Side-chain changes in a minibinder directed at 5-hydroxyisourate hydrolase

The target is 5-hydroxyisourate hydrolase from Bifurcata, with the sequence: MDGLPDEGGGRPQVANSSEGHHTSLSVHALNVLTGLPATGLGVHLSQLRDSNQAWMELMTSATSTDGRMDRSPLASLQLESGTYKLRFATGEYWQQQGLSSFYPYVEVVFTITKAERKVHVPLLLSPYSYATYRGS

The starting design is an 87-residue helical minibinder: SSPRERRMRELMRELEATAGQIDKVAAETGDLKEMARLLMQMANILVEMANLAGSERELKAVDDLIERYLREKAKLYREAKAAQKAQ

Backbone model:
């Protein structure tokens, strides 16, 4: 069942009725100590719901052997514009390798706009520091 | 040259210097804590370069640098760690 038929609502600048403008999201986690992909890192994706400002979980998965989520439902998601959050279970990741981490988890909050056809979020991870940026 | 371009060149020199420091520590001591510190320092330099990039093309070039430098230098960390386990 498709949504409401209101063509004019919320479209101030474009007269065209284009429906398929969605954005793909990808993640790549690298273990800085080994220089290899961070395998088995838990990942949660949530979207901010404008109506009540609550986070709505879209997906729970983990990185594959290549540090990506290519074989998960995330790879097939096509996301609308909005505010999103990725939560990485970094504490559990390091604990499974016999190391303590300063961070029990890491969250990255970002926006997707209609100008973006894809968004790539790399995570460079060590037990006591992390870095992320908008990749290509 | 613009201030952005000058800063990018400075970061590239810092990256190369940090990579050389990893080589030196690996050869002289194999100190895992110092090598881990230098690897993360290198990663932070690379992220600063990504933040400074002015185009998608430049971002892609930095992504390639990240993979090349971390793979190459973290190999020394893995080798040092394996050598200490064998003792």

The site combines strand residues of the target, including Leu30, Leu124, Ser129 and Tyr130, with two loop segments. One runs from Val32 to Leu36, and the other from Tyr133 to Ser136, where the sequence shown ends. The binder meets this surface with its second and third helices. All structures and effects on binding described here are inferred by computation, not observed in experiments. Each round makes one change to the best design so far, called the incumbent, and is judged against it.

Round 1 makes the change Arg78→Pro in helix 3 of the binder. The arginine hydrogen-bonds to the backbone of target Thr34 and rests against Thr34 and Leu36. Predicted binding is reduced. The variant has no reliable bound model, but proline cannot supply that hydrogen bond and tends to distort helices, so either effect could be responsible.

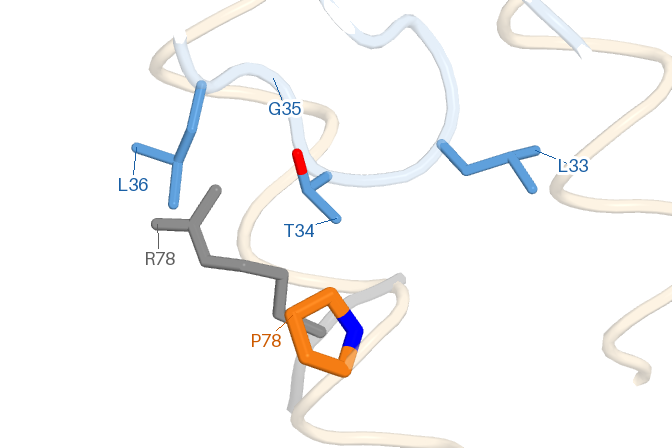
Binder Arg78→Pro beside target Leu33 to Leu36, with the old side chain in gray, the new one in orange and target residues in blue. Throughout, dashed lines are the polar contacts of just the one model drawn; the description keeps to bonds found in a majority of the models.

Round 2 tests Tyr77→Lys, replacing a ring that lies against target Leu33. The change is predicted to destabilize the complex greatly. Where the lysine would sit is uncertain; a flexible, charged side chain is probably a poor substitute for an aromatic face as cover for leucine.

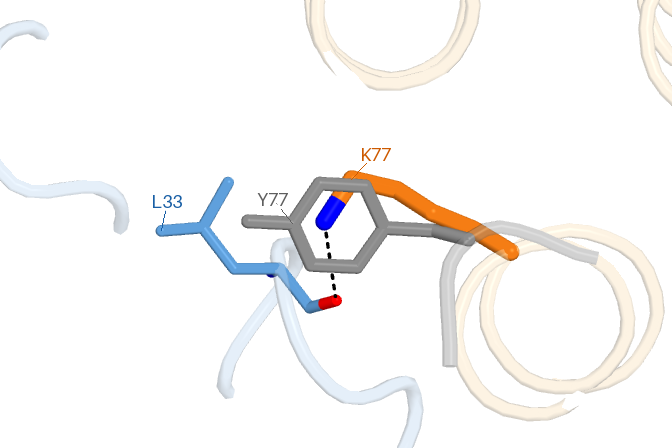
Binder Tyr77→Lys next to target Leu33.

In round 3, Ala50→Leu alters a helix 2 residue whose methyl group meets target Tyr133. This is expected to hurt badly. No trustworthy pose emerges, though a plausible reading is that the helix passes too close to the tyrosine to admit a larger side chain.

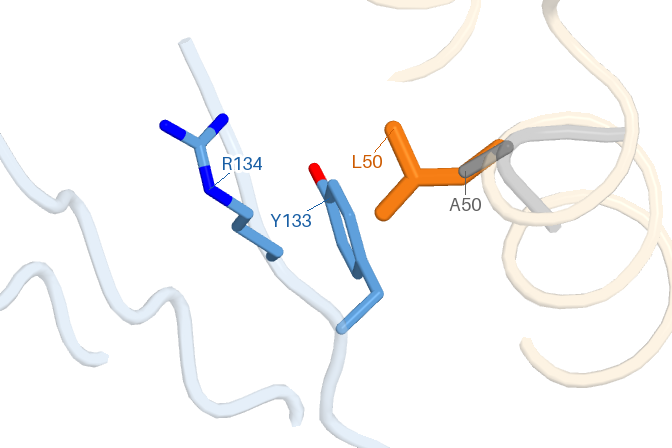
Binder Ala50→Leu, laid onto the earlier design's pose, with target Tyr133 and Arg134.

Round 4 introduces Leu39→Phe in helix 2, where the leucine only grazes target Val32 and Leu33. The result is a reduction in predicted binding. The new contacts cannot be assigned with confidence, and the light original ones do not explain the loss. The rigid ring may simply fit less well beside the loop.

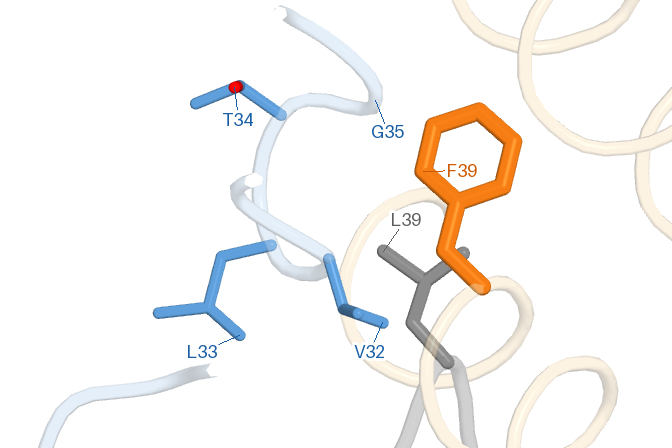
Binder Leu39→Phe alongside target Val32 to Gly35.

Round 5 examines Lys60→Leu in helix 3, at a residue whose backbone hydrogen-bonds to target Ser136. Leucine is expected to hurt. It has the same backbone groups, so that bond offers no direct explanation, and the variant's placement is unresolved. One possibility is that a positive charge is useful near the end of the target chain.

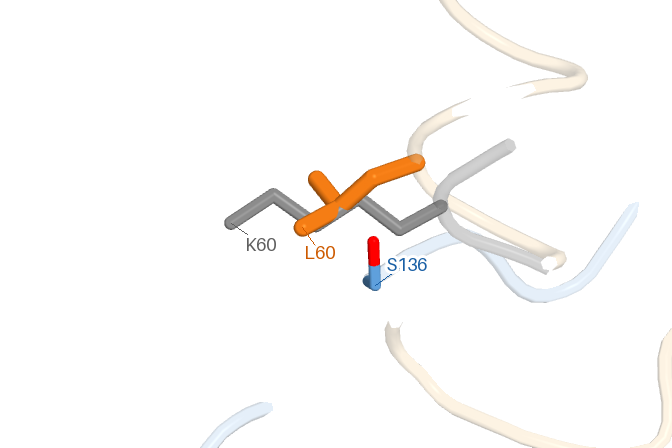
Binder Lys60→Leu near target Ser136.

Round 6 makes the change Asp63→Phe. From helix 3, the aspartate lies against target Tyr133 and hydrogen-bonds to it, as well as to the side chain and backbone of Ser136. Predicted binding is sharply reduced. Although there is no dependable model of this complex, phenylalanine can form none of those bonds, and its bulk probably intrudes on a closely fitted polar site.

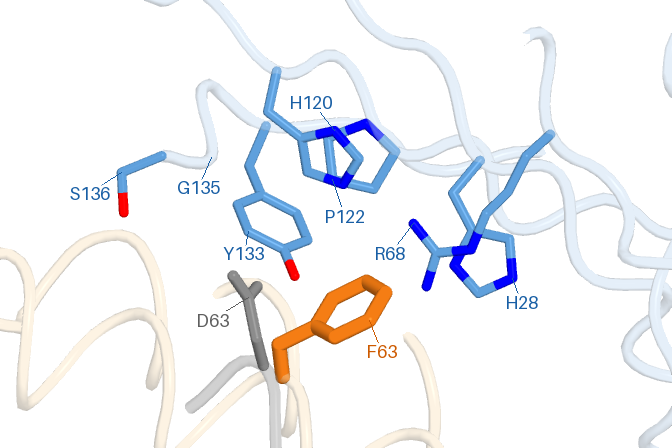
Binder Asp63→Phe among target residues including His28, Arg68, Tyr133 and Ser136.

In round 7, Ala74→Trp replaces a helix 3 methyl group that sits against target Thr34. Tryptophan is predicted to destabilize the complex severely. The variant cannot be placed with confidence, and the likely difficulty is that a large indole ring has no room between the helix and the target loop.

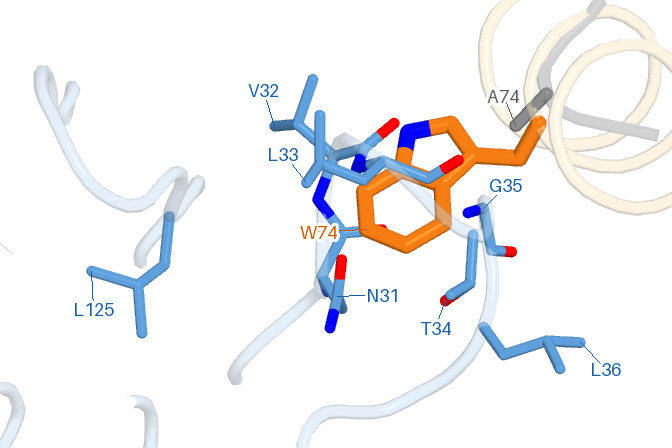
Binder Ala74→Trp, laid onto the earlier design's pose, with target Asn31 to Leu36 and Leu125.

Round 8 tests Ala36→Val in helix 2, where the alanine makes only glancing contact with target Leu33. The change is expected to hurt. With no reliable pose, the cause remains open: the branched side chain may crowd this edge of the interface, or valine's weaker preference for helices may carry a cost.

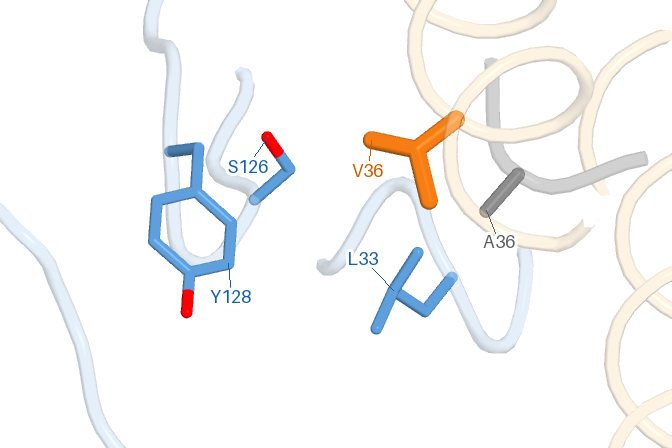
Binder Ala36→Val with target Leu33, Ser126 and Tyr128.

Round 9 tests Ala43→Val, also in helix 2 and still on the starting design. This alanine lightly brushes target Val32 and Leu124. Predicted binding is greatly improved, and the variant becomes the incumbent. Valine now packs against both residues, which suggests that its extra methyl groups fill a hydrophobic gap. The same substitution is unfavorable at binder position 36, so its value appears to depend on the space available locally.

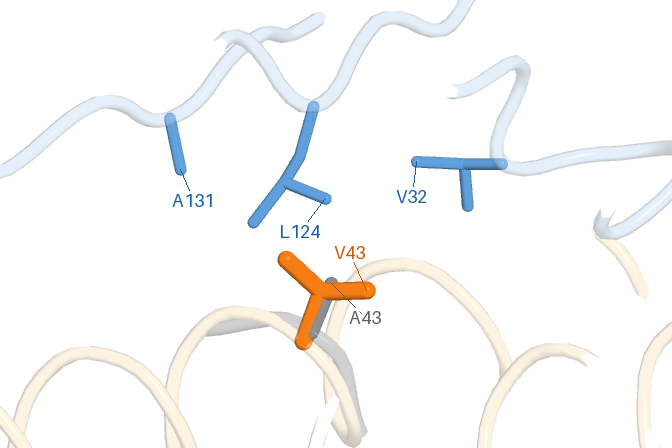
Binder Ala43→Val with target Val32, Leu124 and Ala131.

Round 10 applies Leu59→Thr to the incumbent carrying Val43. In that design, this helix 3 leucine lies across target Tyr133, Gly135 and Ser136. The change is predicted to destabilize the complex. Threonine still meets Gly135 and Ser136 but no longer packs against Tyr133, and the shorter, more polar side chain probably covers the target's terminal segment less well.

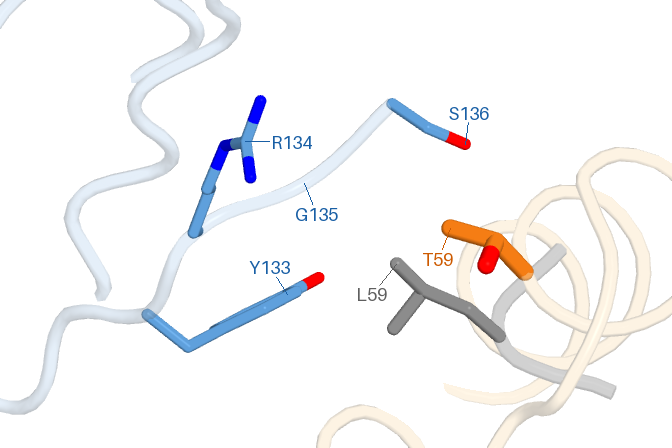
Binder Leu59→Thr beside target Tyr133 to Ser136.

In round 11, Asp63→Leu replaces the carboxylate that hydrogen-bonds to target Tyr133 and Ser136. A large reduction in predicted binding follows, and no convincing bound arrangement is found. Leucine resembles aspartate in shape much more than phenylalanine does, so the result points to lost polar chemistry as a problem in its own right, apart from bulk.

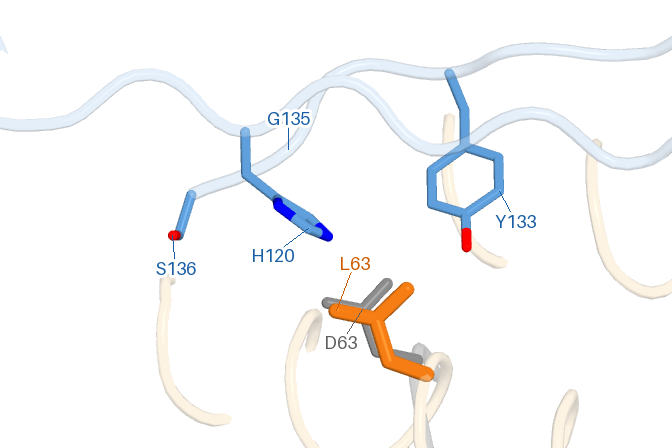
Binder Asp63→Leu with target His120, Tyr133, Gly135 and Ser136.

Round 12 makes the change Ala74→Gly, removing the methyl group that contacts target Thr34. This is expected to help, and the new incumbent carries both Val43 and Gly74. Glycine just skims target Leu33, Thr34 and Gly35. Although it usually costs some helix stability, the absence of a side chain may let the loop settle more comfortably against the binder, a reading that also fits the result with tryptophan.

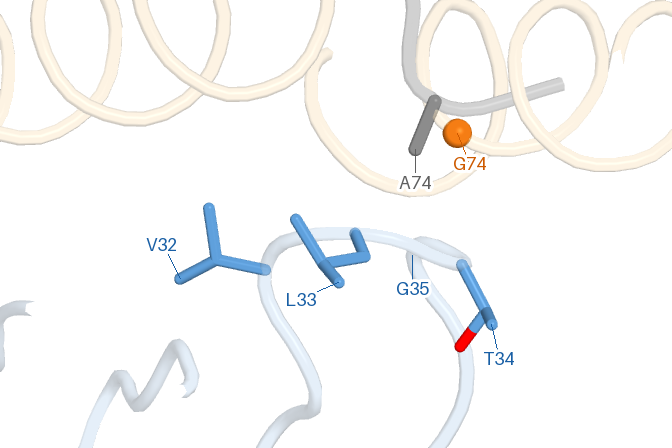
Binder Ala74→Gly facing target Val32 to Gly35.

Round 13 examines Asp63→Tyr. In the incumbent, the aspartate hydrogen-bonds to target Tyr133 and to both the side chain and backbone of Ser136. The change is predicted to destabilize the complex strongly. Tyrosine forms a hydrogen bond to target His28 and leans on Pro122 and Tyr133, while binder Met40 trades its contact with target Tyr130 for one with Ser126. The new interactions apparently cannot replace those of a compact carboxylate holding the end of the target chain.

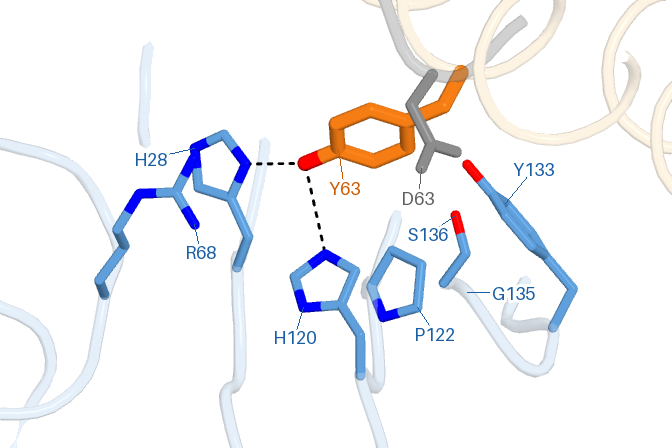
Binder Asp63→Tyr among target residues including His28, Pro122, Tyr133 and Ser136.

In round 14, Gly74→Glu adds a side chain where the binder lightly touches target Leu33, Thr34 and Gly35. Predicted binding is much reduced. The glutamate's contacts are uncertain, but it would probably crowd the loop and place a charge where water has little access. Together with tryptophan, alanine and glycine, it suggests that smaller is better here.

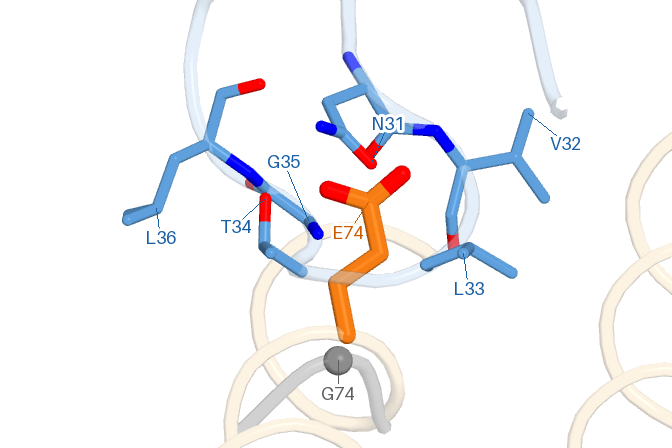
Binder Gly74→Glu, laid onto the earlier design's pose, with target Asn31 to Leu36.

Round 15 introduces Arg78→Tyr, at the residue that bonds to the backbone of target Thr34 and lies along Thr34 and Leu36. Tyrosine is expected to hurt a great deal. It makes only faint contact with target Leu33 and Thr34, losing the hydrogen bond and the Leu36 packing. Elsewhere, binder Met40 shifts from target Tyr130 to Ser126, and binder Asp63 loses a hydrogen bond to target Ser136 as binder Glu56 gains one. These distant effects suggest that the ring disturbs the seating of the whole binder.

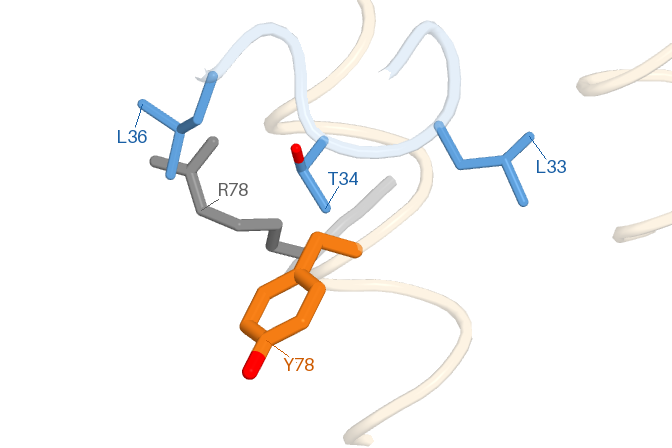
Binder Arg78→Tyr with target Leu33, Thr34 and Leu36.

Round 16 tests Asp64→Arg, a charge reversal at a helix 3 position with no persistent contact with the target. Predicted binding is essentially unchanged, and the incumbent stays. Arginine finds no steady partner either. Unlike its neighbor Asp63, this residue probably points toward solvent, where its charge matters little.

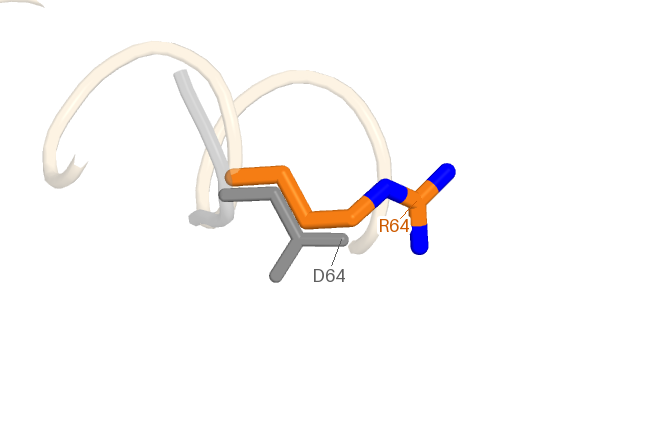
Binder Asp64→Arg, with no target residue close enough to be drawn.

In round 17, Arg78→Ser shortens the side chain that reaches target Leu36 and hydrogen-bonds to the Thr34 backbone. The change is predicted to destabilize the complex. Serine keeps only a marginal contact with Thr34 and, although it can donate a hydrogen bond, seems too short to make this one. Proline, tyrosine and serine all lack arginine's combination of flexible reach and a donor at the tip.

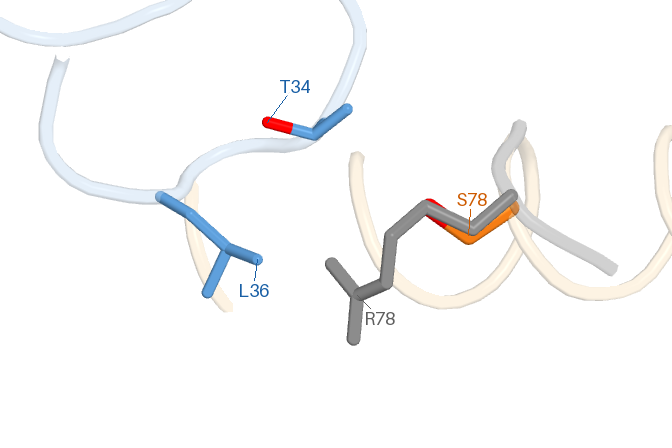
Binder Arg78→Ser near target Thr34 and Leu36.

Round 18 makes the change Leu70→Ile in helix 3, where the leucine nestles against target Leu30 and Val32. Predicted binding stays about the same, so leucine is retained. Isoleucine instead meets target Gly35 and Leu124, and binder Met40 picks up a contact with target Ser126. One set of packing interactions appears to be exchanged for another of similar worth.

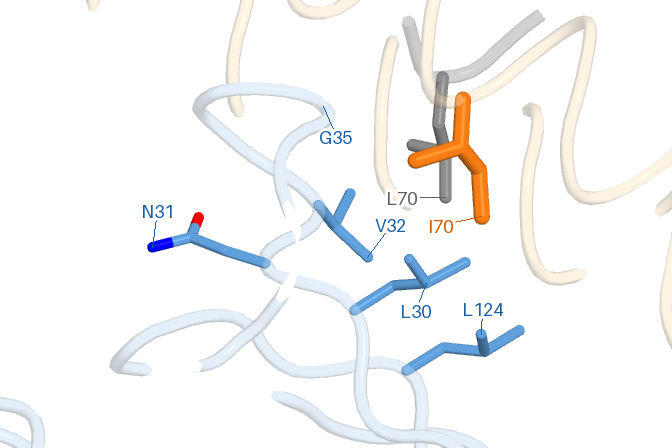
Binder Leu70→Ile among target residues including Leu30, Val32, Gly35 and Leu124.

The best design overall carries Ala43→Val/Ala74→Gly, and its predicted binding is greatly improved over the start, with a confidently modelled interface. Its sequence is: SSPRERRMRELMRELEATAGQIDKVAAETGDLKEMARLLMQMVNILVEMANLAGSERELKAVDDLIERYLREKGKLYREAKAAQKAQ

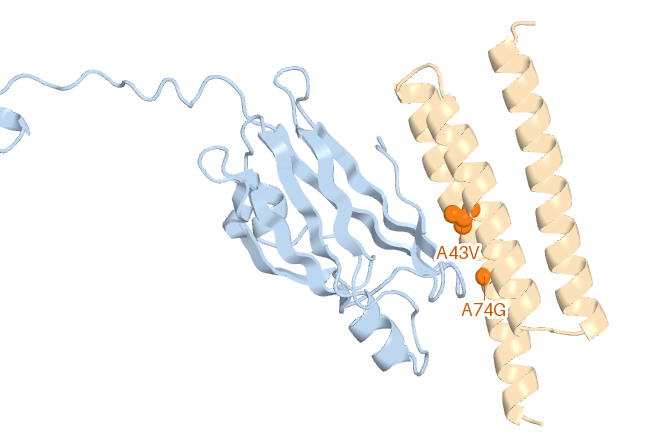
The whole final complex, with the target in pale blue, the binder in pale orange and the changes Ala43→Val/Ala74→Gly marked by orange spheres.

For this target, the predictions favor a hydrophobic center flanked by polar anchors. Binder Met40, Val43, Ile66 and Leu70 cover the patch around target Val32 and Leu124. Valine is much preferred to alanine at position 43, while position 70 accepts leucine or isoleucine. Binder Leu39 and Tyr77 cover target Leu33, and binder Val47 and the small Ala50 meet target Tyr133.

At one end of the interface, the predictions favor aspartate at binder position 63, hydrogen-bonded to target Tyr133 and Ser136. It is accompanied by binder Leu59 and Lys60, and by a salt bridge from binder Glu56 to target Arg134 whose contribution is untested. At the other end, they favor arginine at binder position 78 to reach the backbone of target Thr34, and glycine at position 74 to leave room for that loop.

The changes expected to hurt most are hydrophobic or aromatic replacements for Asp63, larger side chains at positions 50 and 74, lysine in place of Tyr77, and tyrosine in place of Arg78. Added bulk at binder positions 36 and 39 is also disfavored, so a light contact does not by itself mean that there is space to fill.